The target is the toxin YhaV from Alphaproteobacteria.

Target sequence: MSEPPNQKPFAEVNGWRLFLHDSFRGDYARLRDEVAQLKTADAENYVSHPKAKLFKRITDIISIEVPADPNAAAYQLGNTMGSAHRHWRRAKFLQRFRLFYRFDSKTKMIIYVWVNDENTLRKAGSKTDPYAVFKGRLGKGDPPTDWDDLLKGISYPQTPRTEPQPG

Starting binder: DEEKEEIKNIIDEYITIFKIFLGDEDPDFRELKKLLKKDDKESQKKAIEVAQKMIDEKDLEESDRELLEILLNSLKKLFKQQ

Predicted complex (target, then binder):
Amino acid sequence: MSEPPNQKPFAEVNGWRLFLHDSFRGDYARLRDEVAQLKTADAENYVSHPKAKLFKRITDIISIEVPADPNAAAYQLGNTMGSAHRHWRRAKFLQRFRLFYRFDSKTKMIIYVWVNDENTLRKAGSKTDPYAVFKGRLGKGDPPTDWDDLLKGISYPQTPRTEPQPG
Amino acid sequence: DEEKEEIKNIIDEYITIFKIFLGDEDPDFRELKKLLKKDDKESQKKAIEVAQKMIDEKDLEESDRELLEILLNSLKKLFKQQ
């Protein structure tokens, strides 16, 4: 019997509760921490760094754009990864990046699961194409496809962060 | 107490995002960080006030201001649920 997770969303927007899946949370935290370090090292120019631009776009997508309408036609995957994966959604950004998520209107939850990086940029037919890579990850169960299994993967890390801490 | 630890983790994530967009050289940011690390209701209320002041005063791009307002509102909800 599946139960909704008792985890806190990282934000609530337009009635949607927003979550980062374990498959994604570490990557996002590392990117965020790198951008914080870039700002510390060069507060005037860090915004021009590719990672700062990537972080800004990902953060806007997950906090503002997708929660405005997670079922929008622009996010629908169609047959890109085959008919078995049509329930996945993805946001396209910065030409060659894809951010993948699922949502459930009954529970008003959005779960962000993966974004590709500079080693897996969009290139049709390539083994490193983000759709090929994500399909391979789904085949290994990371992330799982089943909604209840996705819910089990919503947690917060217990490891220390590399960013400056108070005290 | 797993719930308290989860809340602390969320607050730490917010502090890092606030640092990126508001800056950590500002005395108000240092005060905000100190207040967010405390558990009492008075400190939480003051933290919200300091954060809102910084968002209002800083010359932010529209999407940056919208992001920070979203996070601040989510933080308010988190504090009320305690």

All structures and binding outcomes here are computed predictions, with no affinity measurements behind them.

Problem: Binder Glu5, in helix 1, grazes target Gln158, while binder Lys37, in helix 2, has no steady partner. What follows from Glu5 to Leu with Lys37 to Arg?

Solution: Predicted binding is greatly reduced, and the starting design remains the running best. The variant cannot be placed confidently on the target, which such marginal contacts do not explain.

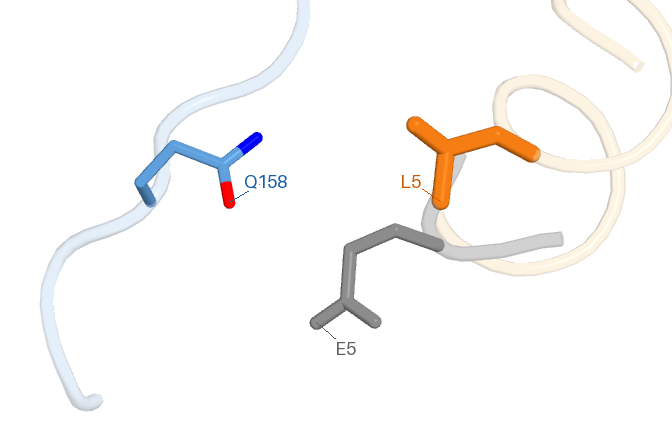
Glu5 to Leu near target Gln158, with the old side chain gray, the new one orange and target residues blue. The close-ups each come from a single predicted structure, whose polar contacts are dashed; a bond that most other predictions lack is treated as absent in the text.

Problem: Phe21, in binder helix 1, rests against target Phe55 and Lys56. How does Phe21 to Ile fare?

Solution: It is predicted to improve binding and becomes the running best. Ile21 gives up those contacts, but its backbone hydrogen-bonds to target Lys39. Binder Ile20 gains target Arg32, while binder Ser74 loses its packing against target Ala11. Removing the bulky ring may let this end of the helix settle better.

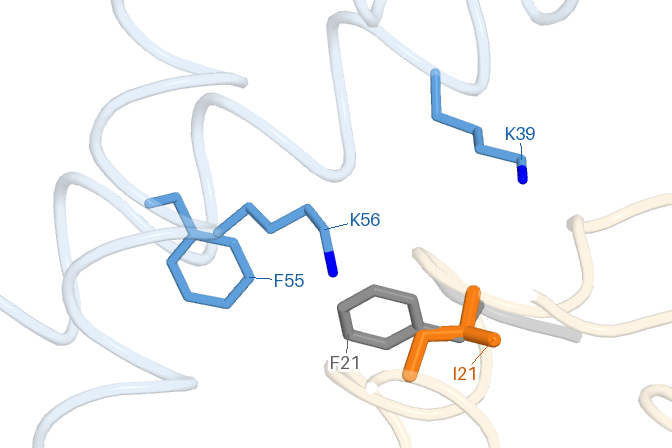
Phe21 to Ile, with target Lys39, Phe55 and Lys56.

Problem: Binder Glu6, in helix 1, lies against target Gln7, Lys8 and Tyr156 and hydrogen-bonds to the Lys8 backbone. What does Glu6 to Gln do?

Solution: This variant ranks far lower and is dropped. No reliable pose emerges. Losing a negative charge beside target Lys8 may be costly in this sequence context.

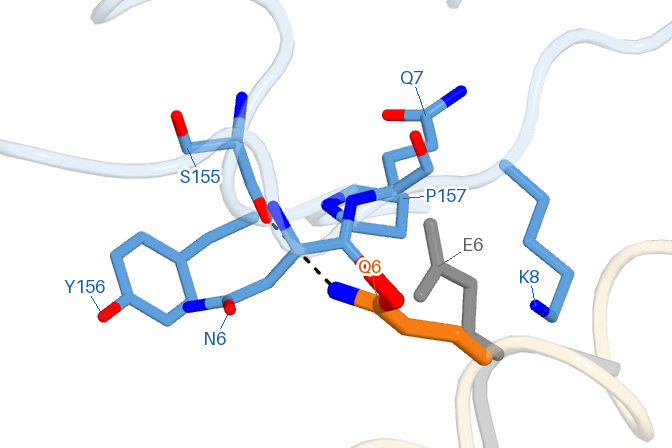
Glu6 to Gln, with target Gln7, Lys8 and Tyr156.

Problem: Along binder helix 4, Glu66 contacts target Ile64, Ile70 meets target Val13, and Ser74 skims the target's Phe10 to Glu12 strand. What about Glu66 to Leu, Ile70 to Arg and Ser74 to Asn?

Solution: The variant is expected to be a much weaker binder and is discarded. Its position on the target is uncertain. A charged arginine may suit the nonpolar Val13 poorly, though no replacement is tested alone.

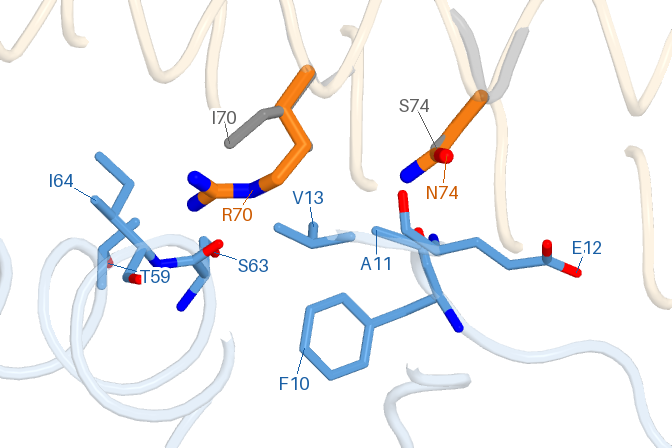
Ile70 to Arg and Ser74 to Asn, with target Ala11, Glu12, Val13 and Ile64.

Problem: Binder Glu3 forms a salt bridge with target Lys8. Binder Glu13 contacts target Arg32 and hydrogen-bonds to Tyr156, and the binder's loop residue Asp24 hydrogen-bonds to target Thr40. What comes of Glu3 to Pro, Glu13 to Asp and Asp24 to Glu?

Solution: Predicted binding falls sharply, so none is kept. No dependable complex is modelled. Proline cannot form the salt bridge, and changing the acids' lengths may misalign their hydrogen bonds.

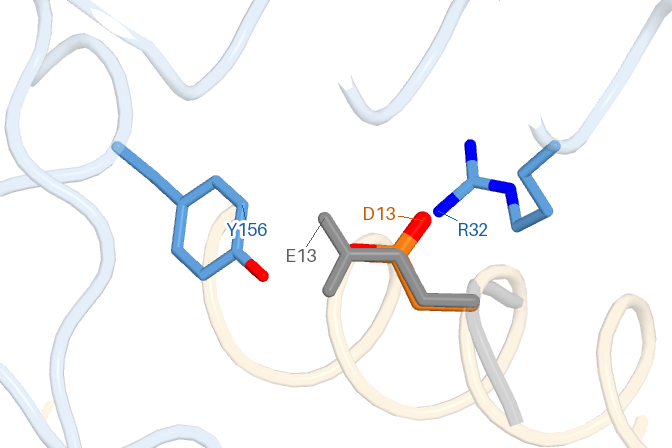
Glu13 to Asp, with target Arg32 and Tyr156.

Problem: Binder Glu2 touches target Arg161, and binder Ser74 brushes the target strand. Tyr14, in binder helix 1, lies against target Phe10 and hydrogen-bonds to its backbone. How do Glu2 to Lys, Tyr14 to Gln and Ser74 to Ala compare?

Solution: Together they rank far below the running best, which stands. The variant has no convincing pose. Losing the aromatic ring or placing lysine near arginine could each contribute.

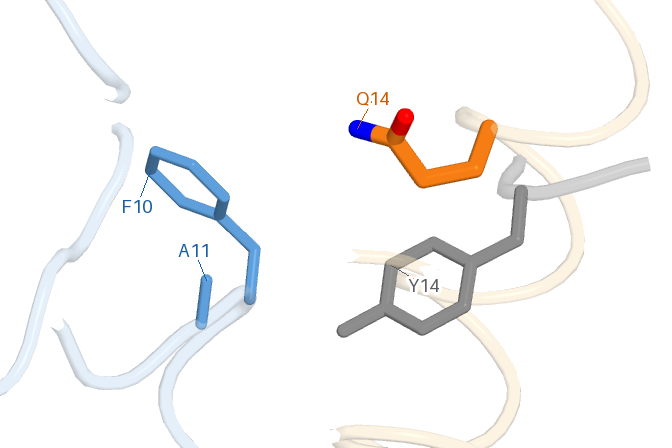
Tyr14 to Gln, with target Phe10 and Ala11.

Problem: In binder helix 1, Glu6 sits against target Gln7, Lys8 and Tyr156, Asn9 against target Tyr156, and Thr16 against target Arg32. What happens with Glu6 to Gln, Asn9 to Phe and Thr16 to Ala?

Solution: Predicted binding is greatly improved, and all three enter the running best. Gln6 keeps the old contacts and adds a hydrogen bond to target Gln7. Phe9 meets target Tyr156 and Pro157, a plausible nonpolar seat for a ring, and Ala16 still touches target Arg32. Binder Glu13 leaves target Tyr156 and gains a salt bridge to target Arg25. Since Gln6 alone ranks far lower, the gain appears to need one or both of its companions.

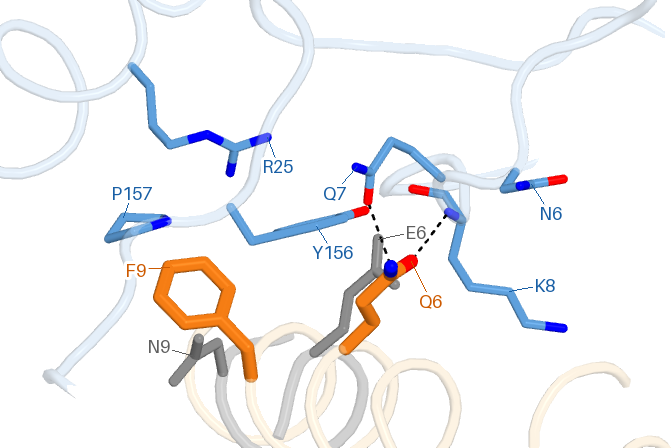
Glu6 to Gln and Asn9 to Phe, with target Gln7, Lys8, Tyr156 and Pro157.

Problem: Binder Glu3 pairs with target Lys8, binder Phe9 rests on target Tyr156 and Pro157, and binder Glu13 bridges to target Arg25 and Arg32. What of Glu3 to Leu, Phe9 to Met and Glu13 to Gly?

Solution: The set is predicted to impair binding severely and is rejected. Its docking is unresolved. Removing acids that face basic residues is a likely cost, and glycine may also loosen helix 1.

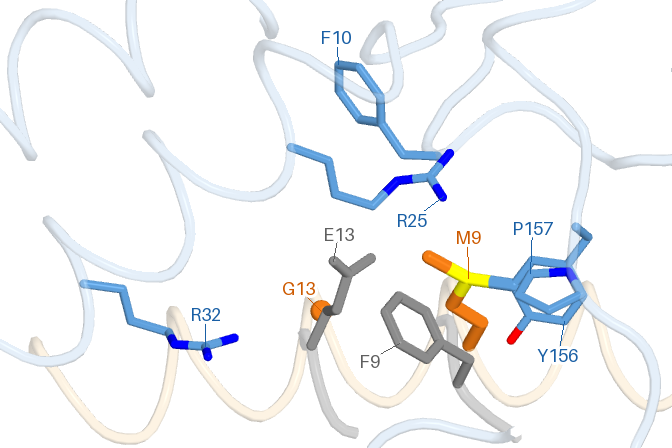
Phe9 to Met and Glu13 to Gly, with target Arg25, Arg32, Tyr156 and Pro157.

Problem: Binder Glu13 pairs with target Arg25 and Arg32. Asp64, in binder helix 4, pairs with target Lys56 but lies near the like charge of target Asp60. How do Glu13 to Asp and Asp64 to Tyr fare?

Solution: A much weaker binder is expected, and the running best holds. No pose is trustworthy. Aspartate may fall short of the arginines, while tyrosine removes a salt bridge along with the repulsion.

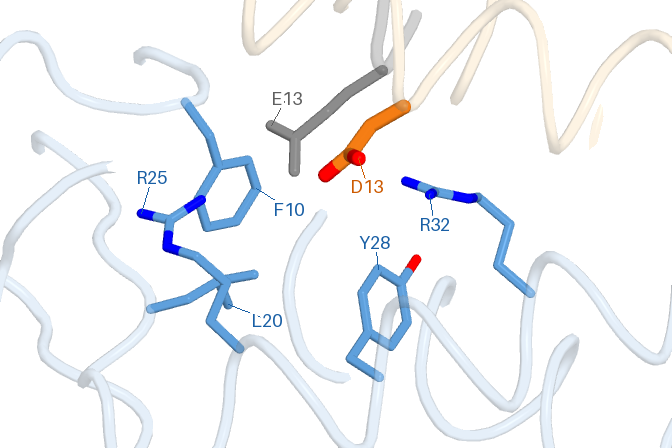
Glu13 to Asp, with target Arg25, Tyr28 and Arg32.

Problem: Binder Tyr14 contacts both the side chain and the backbone of target Phe10. What is the effect of Tyr14 to Pro?

Solution: It ranks far lower and is set aside. The binder finds no clear placement. Proline lacks the aromatic ring and hydroxyl, as well as the backbone NH that a helix needs, so both contact and fold probably suffer.

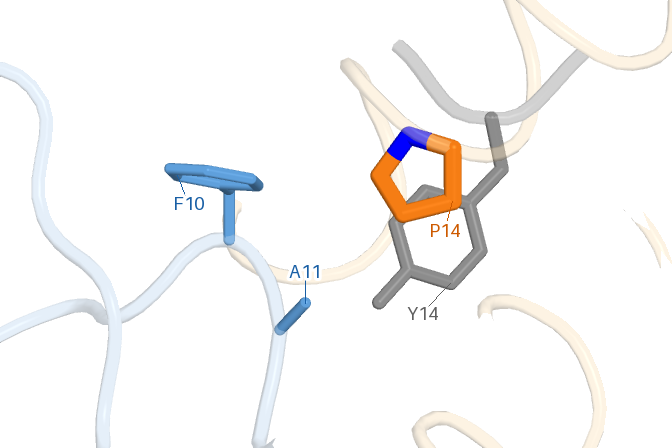
Tyr14 to Pro, with target Phe10 and Ala11.

Problem: Lys19, in binder helix 1, only just reaches target Lys39. What does Lys19 to Ser bring?

Solution: Predicted binding is much reduced, and Lys19 stays. Ser19 makes the same glancing contact, so the interface offers no explanation. Serine's lower helix propensity is one possibility.

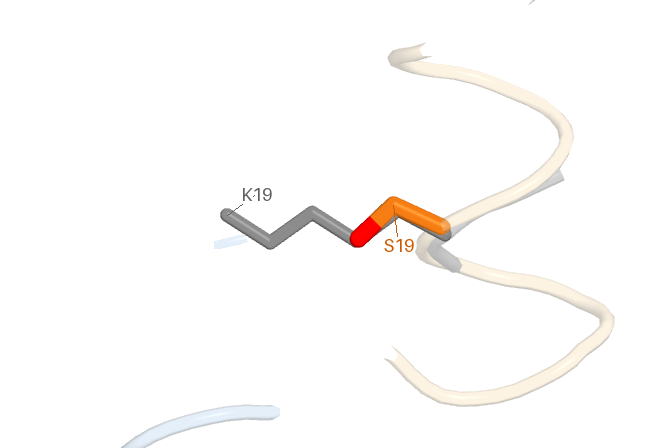
Lys19 to Ser, with no target residue close enough to be drawn.

Problem: Binder Phe9 sits on target Tyr156 and Pro157, and binder Leu22 brushes target Lys39. Ser63, in binder helix 4, hydrogen-bonds to target Lys56 and Asp60. What follows from Phe9 to Lys, Leu22 to Tyr and Ser63 to Gly?

Solution: The variant ranks far lower and goes no further. It cannot be positioned reliably. Loss of the ring at position 9 or the hydroxyl at 63 could be responsible.

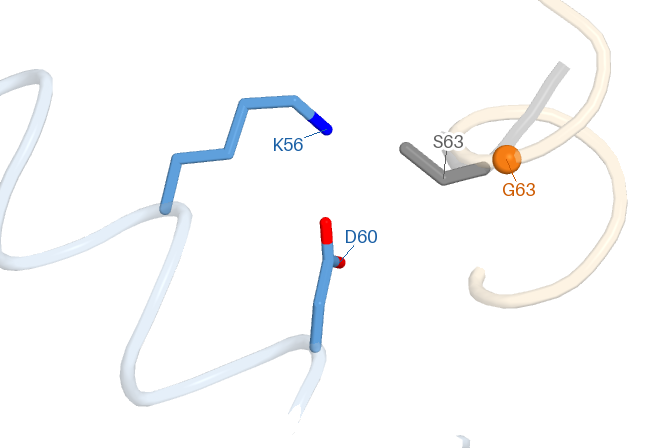
Ser63 to Gly, with target Lys56 and Asp60.

Problem: Binder Ile21 now only skims target Lys39, and Lys77, in binder helix 4, forms a salt bridge with target Glu12. What about Ile21 to Val with Lys77 to Arg?

Solution: These are predicted to impair binding greatly, and neither is retained. The pose is undetermined. Both replacements preserve the general chemistry, and the contacts do not account for so large a loss.

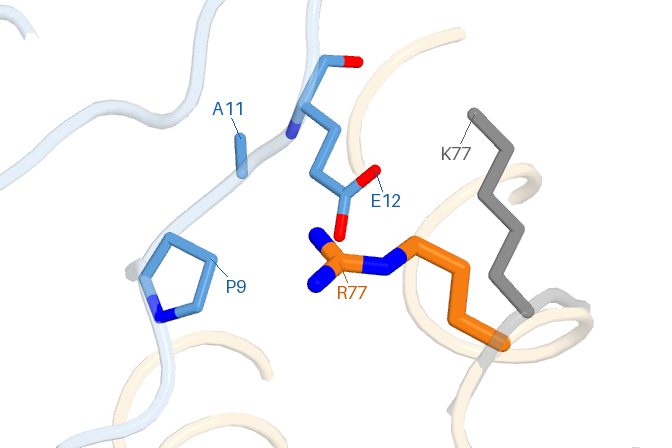
Lys77 to Arg, with target Pro9, Ala11 and Glu12.

Problem: In binder helix 1, Ile7 leans on target Lys8, and Phe9 on target Tyr156 and Pro157. What results from Ile7 to Met and Phe9 to Glu?

Solution: Predicted binding drops steeply, leaving the running best in place. Met7 hardly reaches target Lys8, and Glu9 keeps target Tyr156 but loses Pro157. Binder Glu13 also loses its bridge to target Arg25. Reduced nonpolar packing is a plausible cause, though the replacements cannot be separated.

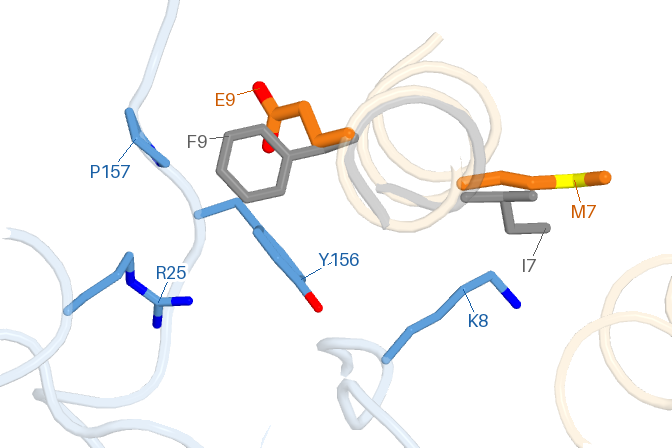
Phe9 to Glu and Ile7 to Met, with target Lys8, Arg25, Tyr156 and Pro157.

Problem: Binder Glu66 lies against target Ile64, and Gln81, in the binder's tail, hydrogen-bonds to target Lys8. How do Glu66 to Lys and Gln81 to Glu compare?

Solution: The variant is expected to be a stronger binder and becomes the running best. Lys66 still contacts target Ile64, while Glu81 has no steady partner. The pose shifts: binder Gln6 gains target Pro9 and trades its hydrogen bond to the Lys8 backbone for one to the Gln7 backbone. Binder Phe9 now meets target Lys8, and binder Glu3 loses its salt bridge there. The benefit may come from this reseating, but neither replacement can be credited alone.

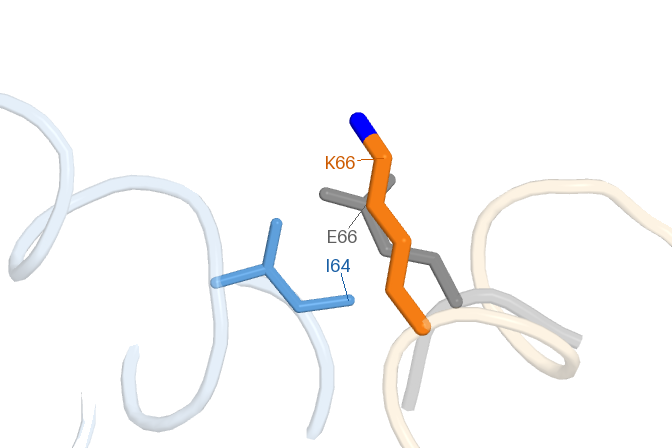
Glu66 to Lys, with target Ile64.

Problem: In binder helix 1, Glu5 grazes target Tyr156 and Ile17 rests on target Thr59. What do Glu5 to Pro and Ile17 to Asn do?

Solution: They rank far lower and are not carried forward. Pro5 has no steady contact, Asn17 hydrogen-bonds to target Tyr28 and Arg32, and binder Gln6 loses its bond to the target Gln7 backbone. The new polar bonds may not repay the lost packing, and proline may distort the helix.

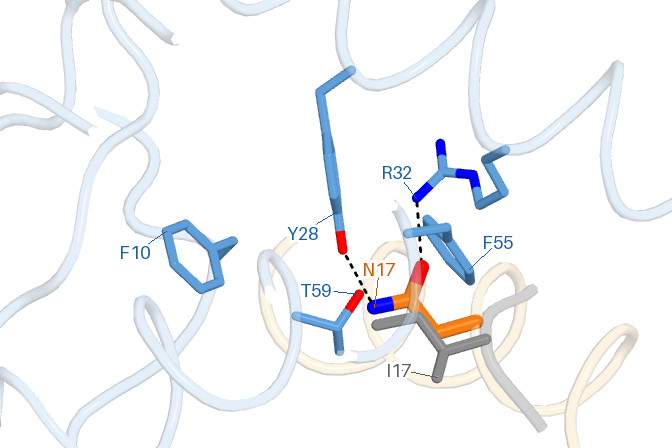
Ile17 to Asn, with target Tyr28, Arg32, Phe55 and Thr59.

Problem: Glu61, in a binder loop, forms a salt bridge with target Lys56. What is the effect of Glu61 to Ile?

Solution: Predicted binding is greatly reduced, and Glu61 stays. Ile61 scarcely reaches the target lysine. The lost charge pairing is the likely reason.

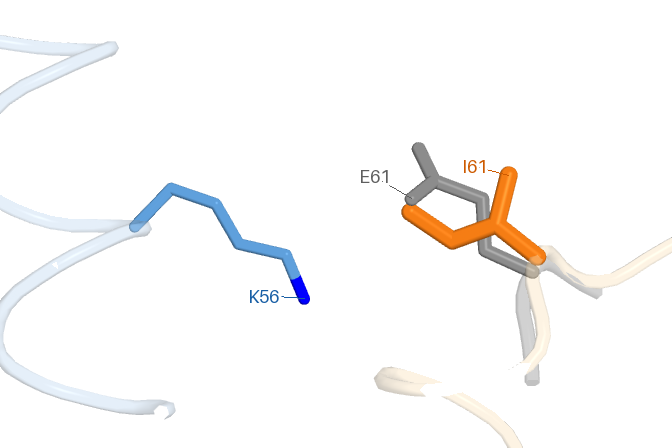
Glu61 to Ile, with target Lys56.

The overall best carries Glu6 to Gln, Asn9 to Phe, Thr16 to Ala, Phe21 to Ile, Glu66 to Lys and Gln81 to Glu. It ranks far above the start, with a confidently modelled interface.

Final binder: DEEKEQIKFIIDEYIAIFKIILGDEDPDFRELKKLLKKDDKESQKKAIEVAQKMIDEKDLEESDRKLLEILLNSLKKLFKEQ

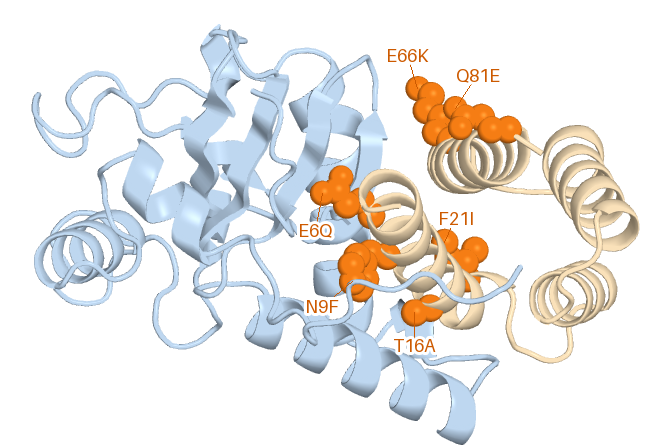
The final complex, with the target pale blue, the binder pale orange and side chains that differ from the start as orange spheres.

The predictions favor an interface carried by binder helices 1 and 4, with nonpolar side chains at its center. Binder Ile10 covers target Pro9 through Ala11, and binder Ile20 sits among target Val35, Ala36, Tyr46 and Phe55. Binder Ile17, Leu67 and Ile70 together meet target Thr59, Ile64 and Val13. Aromatic rings are favored at binder positions 9 and 14, facing target Tyr156 and Phe10, while position 21 prefers isoleucine to phenylalanine.

Around this center, the predictions favor matched polar partners: binder Glu13 for target Arg32, binder Glu61 and Asp64 for target Lys56, binder Ser63 for target Lys56 and Asp60, and binder Lys77 for target Glu12. They disfavor proline or glycine in the helices, polar replacements of packing isoleucines, and shortening Glu13, although much of that evidence comes from combined replacements. Context matters too: Gln6 is favored only in combination, and Lys19 is worth keeping despite its faint contact.